# Reading a nanobody interface on a HEPN domain, substitution by substitution

The surface covered by this nanobody was built from helices near the two ends of the target's sequence, and it mixed hydrophobic, polar and charged side chains. The target was a Cthe-2314-like HEPN domain-containing protein from Pseudomonadota.

Target sequence: MSRENASFHQLGVFVYSFQLVEREIEDIIVLLMNTDTEMVAILMSELDLSEKLKTVDVLLARFIDLRRGISEGYKAEFHKLVSRILKLCERRNDLVHSKYDTWQNIDGKLGLLRQNSKLRASKGLREELEEELLPEAFDGDVQSISDCLQELEKYRQRILGWHYDTDDADQRG

Starting nanobody: EVQLVESGGGVVQPGGSLRLSCVASRITFRLLFMAWYRQTPGNQRDWLATIFDDGTAFYADSVKGRFTVSRDNAKNTVYLQMNSLRPEDTALYYCRDYFWGYWGQGTLVTVSS

Modelled complex:
Amino acid sequence: MSRENASFHQLGVFVYSFQLVEREIEDIIVLLMNTDTEMVAILMSELDLSEKLKTVDVLLARFIDLRRGISEGYKAEFHKLVSRILKLCERRNDLVHSKYDTWQNIDGKLGLLRQNSKLRASKGLREELEEELLPEAFDGDVQSISDCLQELEKYRQRILGWHYDTDDADQRG
Amino acid sequence: EVQLVESGGGVVQPGGSLRLSCVASRITFRLLFMAWYRQTPGNQRDWLATIFDDGTAFYADSVKGRFTVSRDNAKNTVYLQMNSLRPEDTALYYCRDYFWGYWGQGTLVTVSS
């Protein structure tokens, strides 16, 4: 098996996993808006993932502000989570818009050489960036997106629990 | 926390088939994506396949067409159907849960005549 083929397959896994992030975000939006999946799909149909992320950040803050007994610290924590996911979106975009060549490192391991160039219009420069990608190099990327998914799921569970606490209060009345 | 238990390994002749299972316990609602790896002594773990919760799957070239990954979400179980086994498929096979980052203990597959 070619190790550079394994690197491409692992990149595919990373890129595809953003579908999971998008679905988690939409599920959270469904709960925050107290509506159904179809309504959220209609409302969000023209938004890309970064726009959905910014939207859910504001929706959660609003949800917390309208309710008693929820710690204000959750807003800042969720904002940091959203920021981390947005940085991973930038990583994905860099990876997708790069040039790749087969390459052998100094230790004889086969992988990919990723090359990316950027225009620095304010400096009048074209900047070249290079990254050596062995198959295991994407393990960190996949783990980073997985960590973010875990934190999103914790928030989904918290939102469900916050609804349950509200229901208990109504039952007392 | 998730605990992963692989099973279904054993000794099989070349050309034979085995079905590996990976059962996840203490998962909250869903396994979002799972992977199979294998390892021979002295080597790194080789990625074999990844399956997402909607059934979408990715395969390493070395096993494409011979191995099939599948899942039963109701049982929190991922399967690896291995057909047309070769002696070079002899390895310790692991499942990995990317959502929680856990590895199982592995199940041994030996392909020999």
């Amino acid at each position: 098996m070619s190790r550079e083929n394994a690197s491409f397959h692992q990149l595919g896994v990373f890129v595809y996993s953003f579908q999971l992030v998008e679905r988690e975000i939409e599920d959270i939006i469904v709960l925050l808006m107290n509506t159904d999946t179809e309504m959220v799909a209609i409302l969000m149909s023209e938004l890309d993932l970064s726009e959905k992320l910014k939207t859910v950040d504001v929706l959660l803050a609003r949800f917390i502000d309208l309710r008693r007994g929820i710690s204000e610290g959750y807003k800042a924590e969720f904002h940091k989570l959203v920021s981390r996911i947005l940085k991973l979106c930038e990583r994905r975009n860099d990876l997708v818009h790069s040039k790749y060549d087969t390459w052998q490192n100094i230790d004889g391991k086969l992988g990919l050489l990723r090359q990316n160039s950027k225009l620095r219009a304010s400096k009048g420069l074209r900047e070249e960036l290079e990254e050596e990608l062995l198959p295991e190099a994407f393990d960190g990327d996949v783990q980073s997106i997985s960590d973010c998914l875990q934190e999103l799921e914790k928030y989904r569970q918290r939102i469900l629990g916050w609804h349950y606490d509200t229901d208990d209060a109504d039952q007392r009345g | 926390e998730v605990q992963l238990v692989e099973s279904g390994g054993g000794v099989v002749q070349p050309g034979g088939s085995l079905r590996l299972s990976c059962v996840a316990s203490r998962i909250t609602f869903r396994l979002l994506f799972m992977a199979w790896y294998r390892q021979t002594p002295g080597n790194q773990r080789d990625w074999l396949a990844t399956i997402f919760d909607d059934g979408t799957a990715f395969y390493a070239d070395s096993v494409k067409g011979r191995f099939t990954v599948s899942r039963d979400n109701a049982k929190n179980t991922v399967y690896l159907q291995m057909n047309s086994l070769r002696p070079e498929d002899t390895a310790l096979y692991y499942c990995r849960d990317y959502f929680w980052g856990y590895w199982g203990q592995g199940t041994l597959v030996t392909v020999s005549s």

All structures were computed, and each change in binding reflects how a structure prediction model rated that variant's interface, with nothing measured. Numbering runs sequentially along each chain and follows no antibody scheme. Every substitution was in the nanobody, and each candidate was made from and compared with the working design, meaning the best one so far.

## 1. Candidate F99P

F99 sat in CDR3 of the starting nanobody, which the model could not place reliably, so it had no assignable contacts. With F99P, predicted binding stayed about level, and the working design was unchanged. The placement remained uncertain, so a more rigid backbone here apparently did not help the loop dock.

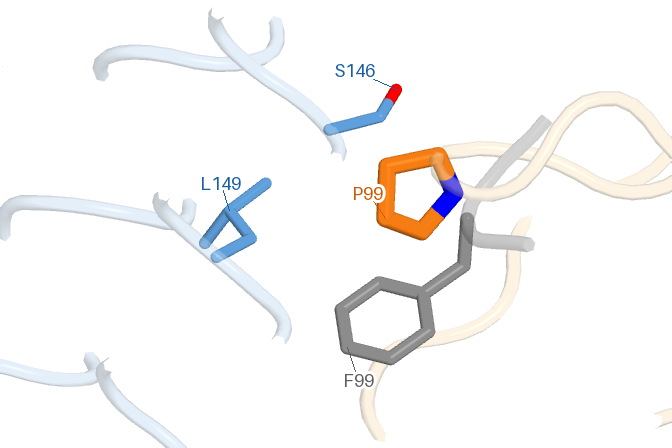
F99P near target S146 and L149, with the old binder laid onto the new pose (old side chain gray, new one orange, target residues blue). Only one of the repeated predictions is pictured each time, with dashes for its possible hydrogen bonds; the description keeps to bonds found in a majority of the models.

## 2. Candidate Y98Q

Y98Q replaced the neighboring CDR3 aromatic, whose contacts were also unknown, with a flexible amide. This candidate scored below the working design and was dropped. It too lacked a dependable pose, leaving no contacts to explain the loss.

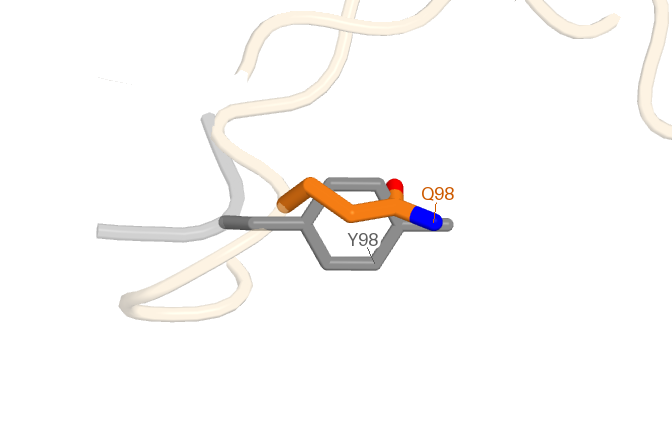
Y98Q, with the old binder laid onto the new pose and no target residue near enough to draw.

## 3. Candidate F29S, L32K, D53S

F29S and L32K in CDR1 were combined with D53S in CDR2, all at positions without known partners. The predicted effect was negative, and the starting sequence stayed in place. The binding mode was still unresolved, and no single substitution could be blamed.

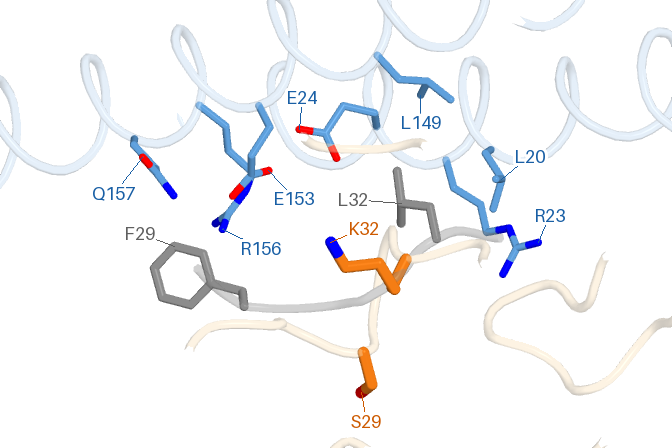
L32K and F29S with target L20, R23, E24 and E153 among the residues drawn.

## 4. Candidate A57T, F99I

A57T in CDR2 came with F99I in CDR3, again with no trustworthy contacts beforehand. The pair gave a predicted gain and became the working design.

The model now placed the nanobody with confidence. I99 lay against target L149 and Q150 and hydrogen-bonded to Q150 through its backbone, while T57 had no consistent partner. A compact, branched side chain may have fitted the helix better than a ring, though neither substitution was tested alone.

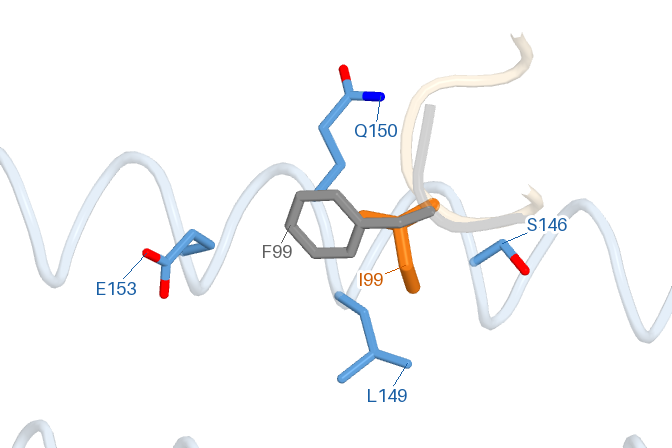
F99I beside target S146, L149, Q150 and E153.

## 5. Candidate W100R

W100R changed a CDR3 tryptophan that rested on target Q150 and K154. The result was a large predicted loss, and W100 stayed. The model could no longer settle on a pose. Arginine probably lacked the broad packing face of the indole, and it may have been repelled by target K154.

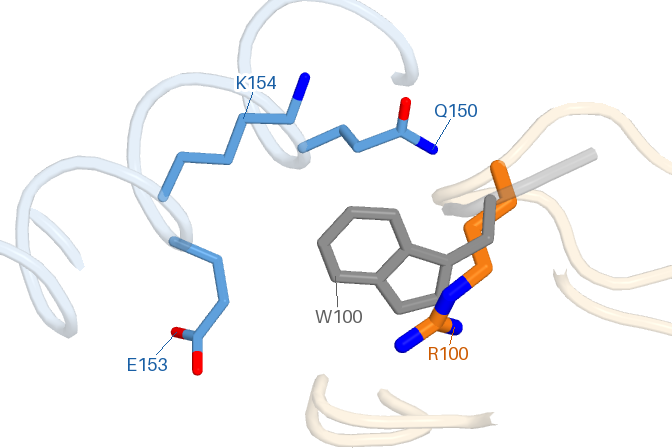
W100R with target Q150, E153 and K154.

## 6. Candidate R30S, F52M

R30S altered a CDR1 arginine that formed salt bridges with target E24, D27 and E153 and lay against the like-charged R156. F52M altered a CDR2 ring that covered target V13, Y16, S17 and L20.

This candidate was far less likely to bind, by the model, and was discarded. No reliable pose remained. Losing either the charge pairing or the aromatic packing could have been responsible.

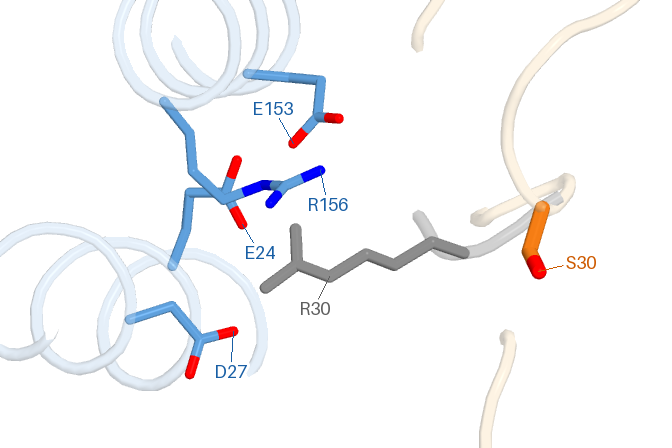
R30S near target E24, D27, E153 and R156, with the variant laid onto the earlier design's pose.

## 7. Candidate F33I

F33I trimmed a CDR1 residue that touched target L20. It was predicted to boost binding and was carried forward.

The nanobody shifted, and I33 reached target V13 and Y16 as well as L20. Nanobody T50 gained packing and a hydrogen bond with target H9, and nanobody D53 bonded to target Y16. In exchange, the nanobody's F52 left target L20 and its T56 left target Y16. The smaller side chain likely let this hydrophobic stretch seat more closely.

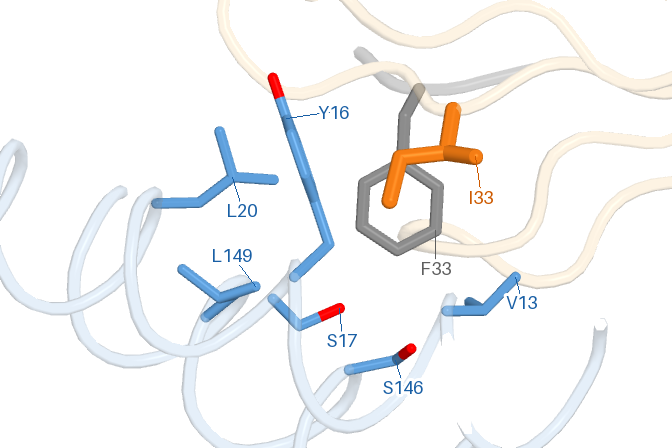
F33I with target V13, Y16, S17, L20, S146 and L149.

## 8. Candidate F29S, F52Y, G101N

F29S and G101N changed CDR1 and CDR3 residues with no lasting target contact, while F52Y added a hydroxyl to the ring lying on target V13 and Y16. Together they scored above the working design and replaced it.

Y52 kept that packing and hydrogen-bonded to the backbone of target V13, N101 bonded to target Q143, and S29 stayed unengaged. Nanobody Y98 traded packing on target H9 for a hydrogen bond, while the nanobody lost its D54 bond to target Y16 and its F58 contact with target H9. The added hydrogen bonds plausibly helped, but the credit belonged to the whole set.

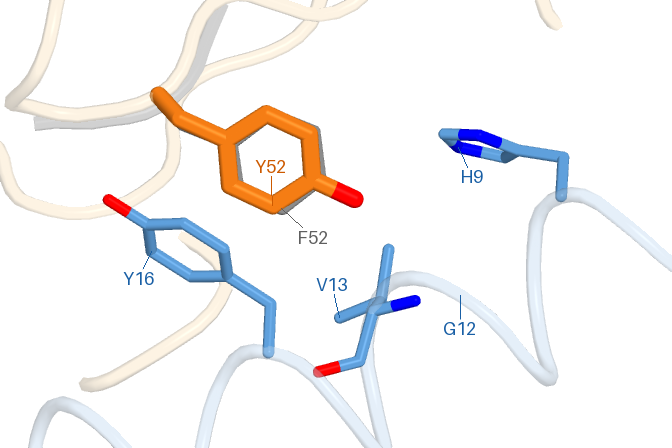
F52Y beside target H9, G12, V13 and Y16.

## 9. Candidate L32K, W100Y

L32K put a charge where leucine touched target L20, and W100Y shrank the ring resting on target Q150. The combination was predicted to diminish binding and was not kept.

Both contacts survived, but K32 sat close to the positive charge of target R23. That repulsion was a reasonable suspect, although the smaller ring could also have contributed.

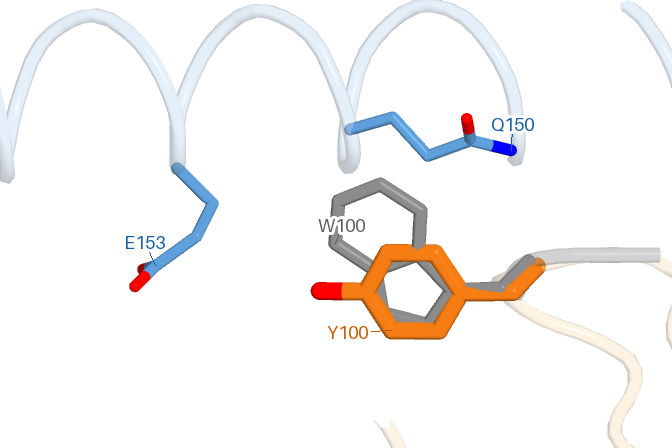
W100Y beside target Q150 and E153.

## 10. Candidate Y52E

Y52E swapped in an acid for the tyrosine that covered target V13 and Y16 and bonded to the V13 backbone. The predicted effect was strongly negative, so Y52 remained. The pose became uncertain, probably because glutamate removed the ring and brought a charge to a largely nonpolar patch.

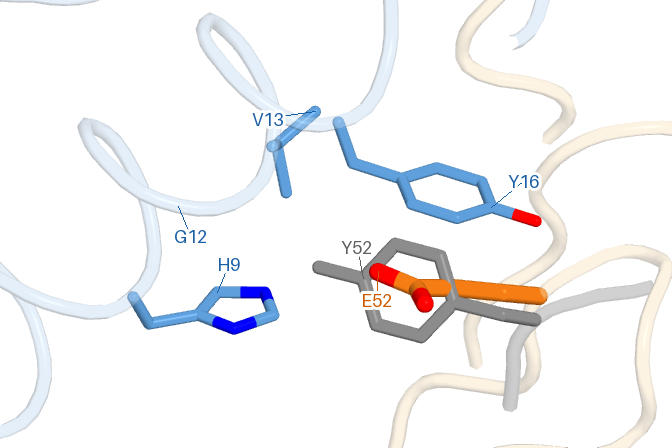
Y52E with target H9, G12, V13 and Y16.

## 11. Candidate W100R, N101G

W100R removed the ring on target Q150, and N101G removed the amide bonded to target Q143. This candidate scored far below the working design and was set aside.

R100 and G101 only grazed those partners. Nanobody Y98 regained packing on target H9, but nanobody R30 lost its salt bridges to target E24 and E153. W100R alone had been costly in candidate 5, so it may have accounted for much of this loss.

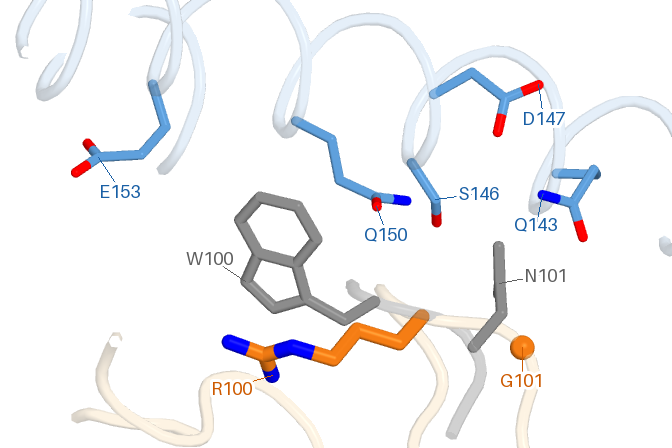
N101G and W100R with target Q143, S146, D147, Q150 and E153.

## 12. Candidate I33L, Y52Q

I33L reshaped the residue touching target V13, Y16 and L20, while Y52Q removed the ring on target V13 and Y16 along with its hydrogen bond. A large predicted loss followed, and neither was retained.

L33 held only target L20, and Q52 merely brushed target Y16, Q19 and L20. Nanobody Y98 also lost its hydrogen bond to target Q10. Both new residues had let go of target V13, which suggested that covering it mattered.

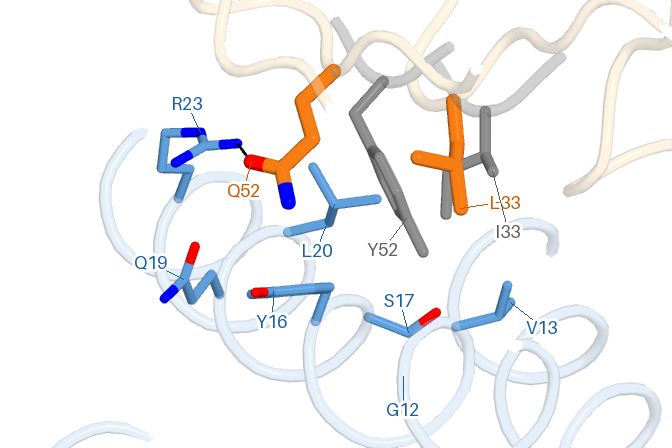
I33L and Y52Q with target V13, Y16, Q19 and L20 among the residues drawn.

## 13. Candidate I99K

I99K changed the CDR3 residue that lay on target L149 and made a backbone hydrogen bond to target Q150. By the model, it was less likely to bind, and I99 stayed.

K99 formed a salt bridge with target E24 and backbone bonds to target S146 and Q150, and framework W47 of the nanobody met target N5 and A6. However, the L149 packing disappeared, as did nanobody R30's bridges to target E24 and E153. The lysine may have competed with R30 for the same acidic patch.

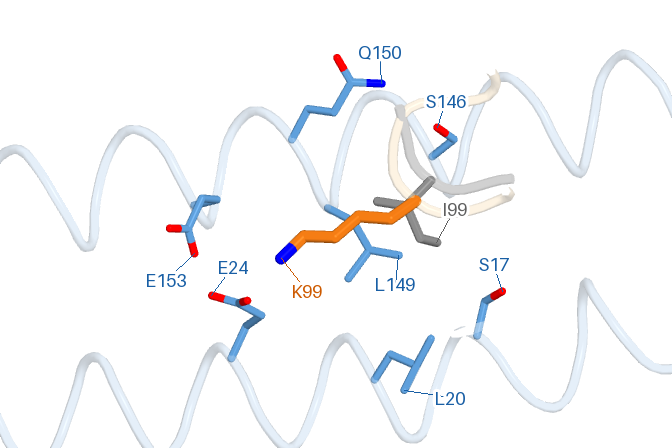
I99K with target E24, S146, L149, Q150 and E153 among the residues drawn.

## 14. Candidate D53Y

D53Y replaced a CDR2 aspartate that hydrogen-bonded to target Y16 and paired with target R23. It was predicted to diminish binding sharply and was rejected.

The pose moved, and Y53 found no stable partner. Nanobody D54 bonded to target Y16 and nanobody S29 met target E153, but nanobody I33 slipped off target V13. A bulky neutral ring apparently could not stand in for a small acid facing an arginine.

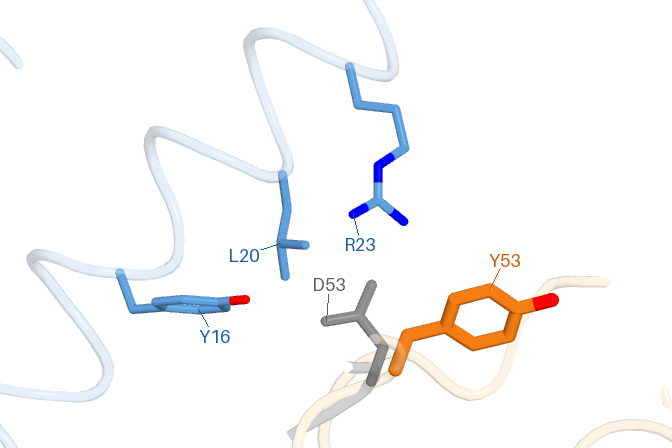
D53Y beside target Y16, L20 and R23.

## 15. Candidate Y98L

Y98L changed a tyrosine that hydrogen-bonded to target H9 and Q10 and nestled against target V13 and V142. Predicted binding fell steeply, and the tyrosine was kept.

L98 touched only target V13. The nanobody also lost the R30 bridge to target E153 and the I33 contact with target V13. Since glutamine had also fared poorly here, the site seemed to need the tyrosine's combination of ring and hydroxyl.

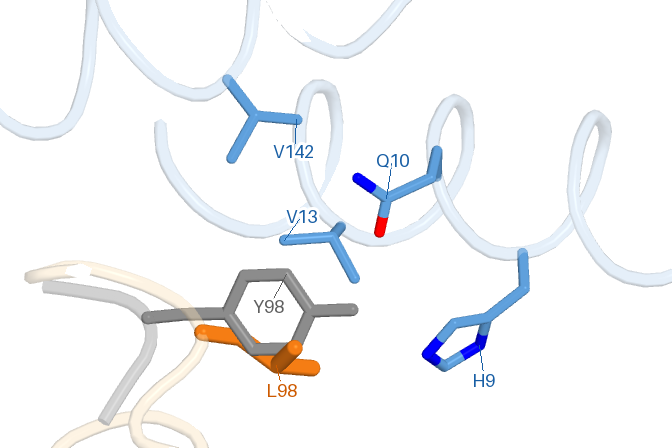
Y98L with target H9, Q10, V13 and V142.

## 16. Candidate L32M

L32M put a more flexible neutral side chain where leucine touched target L20. The predicted effect was positive, and this became the working design.

M32 itself made no persistent target contact. Instead, nanobody R30 gained packing on target D27, and nanobody D54 recovered its hydrogen bond to target Y16. The benefit may have come from the loops settling differently, though the contacts did not show how.

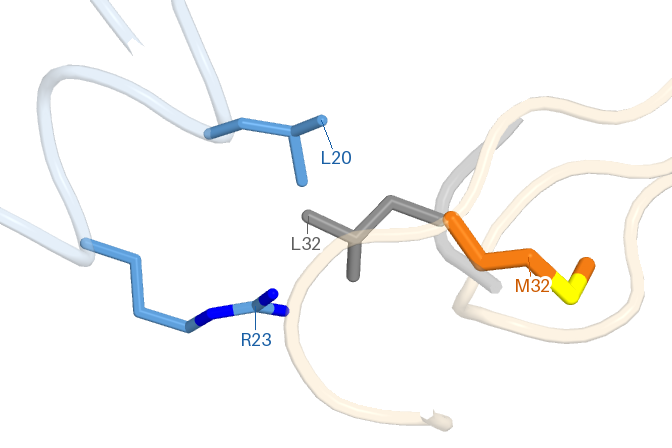
L32M near target L20 and R23.

## 17. Candidate I33P, R96I, I99V

I33P changed the residue on target V13 and L20, R96I a CDR3 arginine that only skimmed target Q10 and V142, and I99V the residue whose backbone bonded to target Q150. The set produced a large predicted loss and was dropped. The model lost confidence in the placement. Proline might have distorted CDR1, but the substitutions were not separated.

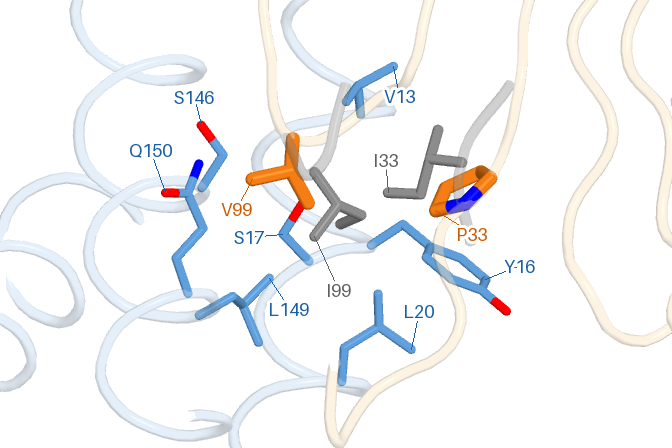
I99V and I33P near target V13, L20, L149 and Q150, among others, with the variant laid onto the earlier design's pose.

## What this target wanted from a binder

The best design was candidate 16, carrying F29S, L32M, F33I, F52Y, A57T, F99I and G101N. It scored far above the start and had a confidently predicted interface.

Final nanobody: EVQLVESGGGVVQPGGSLRLSCVASRITSRLMIMAWYRQTPGNQRDWLATIYDDGTTFYADSVKGRFTVSRDNAKNTVYLQMNSLRPEDTALYYCRDYIWNYWGQGTLVTVSS

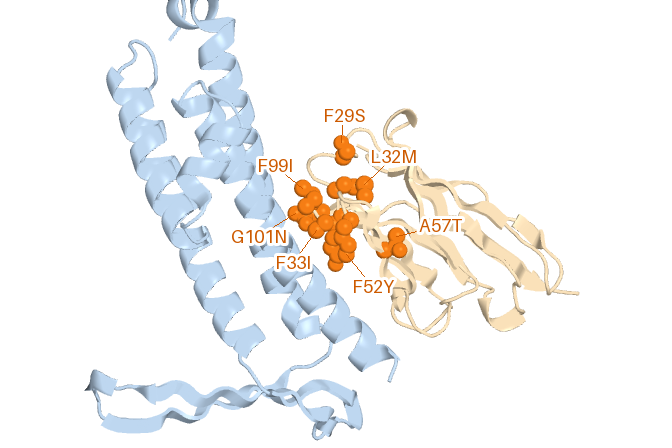
The whole final complex, with the target pale blue, the binder pale orange and side chains that differ from the start as orange spheres.

The predictions favored close hydrophobic packing over target V13, Y16 and L20, supplied by a branched isoleucine at nanobody position 33 and an aromatic ring at 52. They also favored tyrosine at nanobody 98, spanning target H9, Q10, V13 and V142. Nanobody W47 and T50 added hydrogen bonds to target H9.

Around that center, the preferred design matched charges. Nanobody R30 paired with target E24, D27 and E153, with nanobody L31 packed alongside. Nanobody D53 paired with target R23, and both it and its neighbor D54 bonded to target Y16. In CDR3, the model favored isoleucine at 99 and tryptophan at 100 against target Q150, while nanobody N101 ended up bonded to target S146.

The predictions argued against removing the rings at nanobody 52, 98 or 100, replacing the acid at 53 with a bulky residue, and placing positive charge at 99 or 100. Lysine at 32 and proline at 33 also looked unfavorable, though both appeared only alongside other substitutions.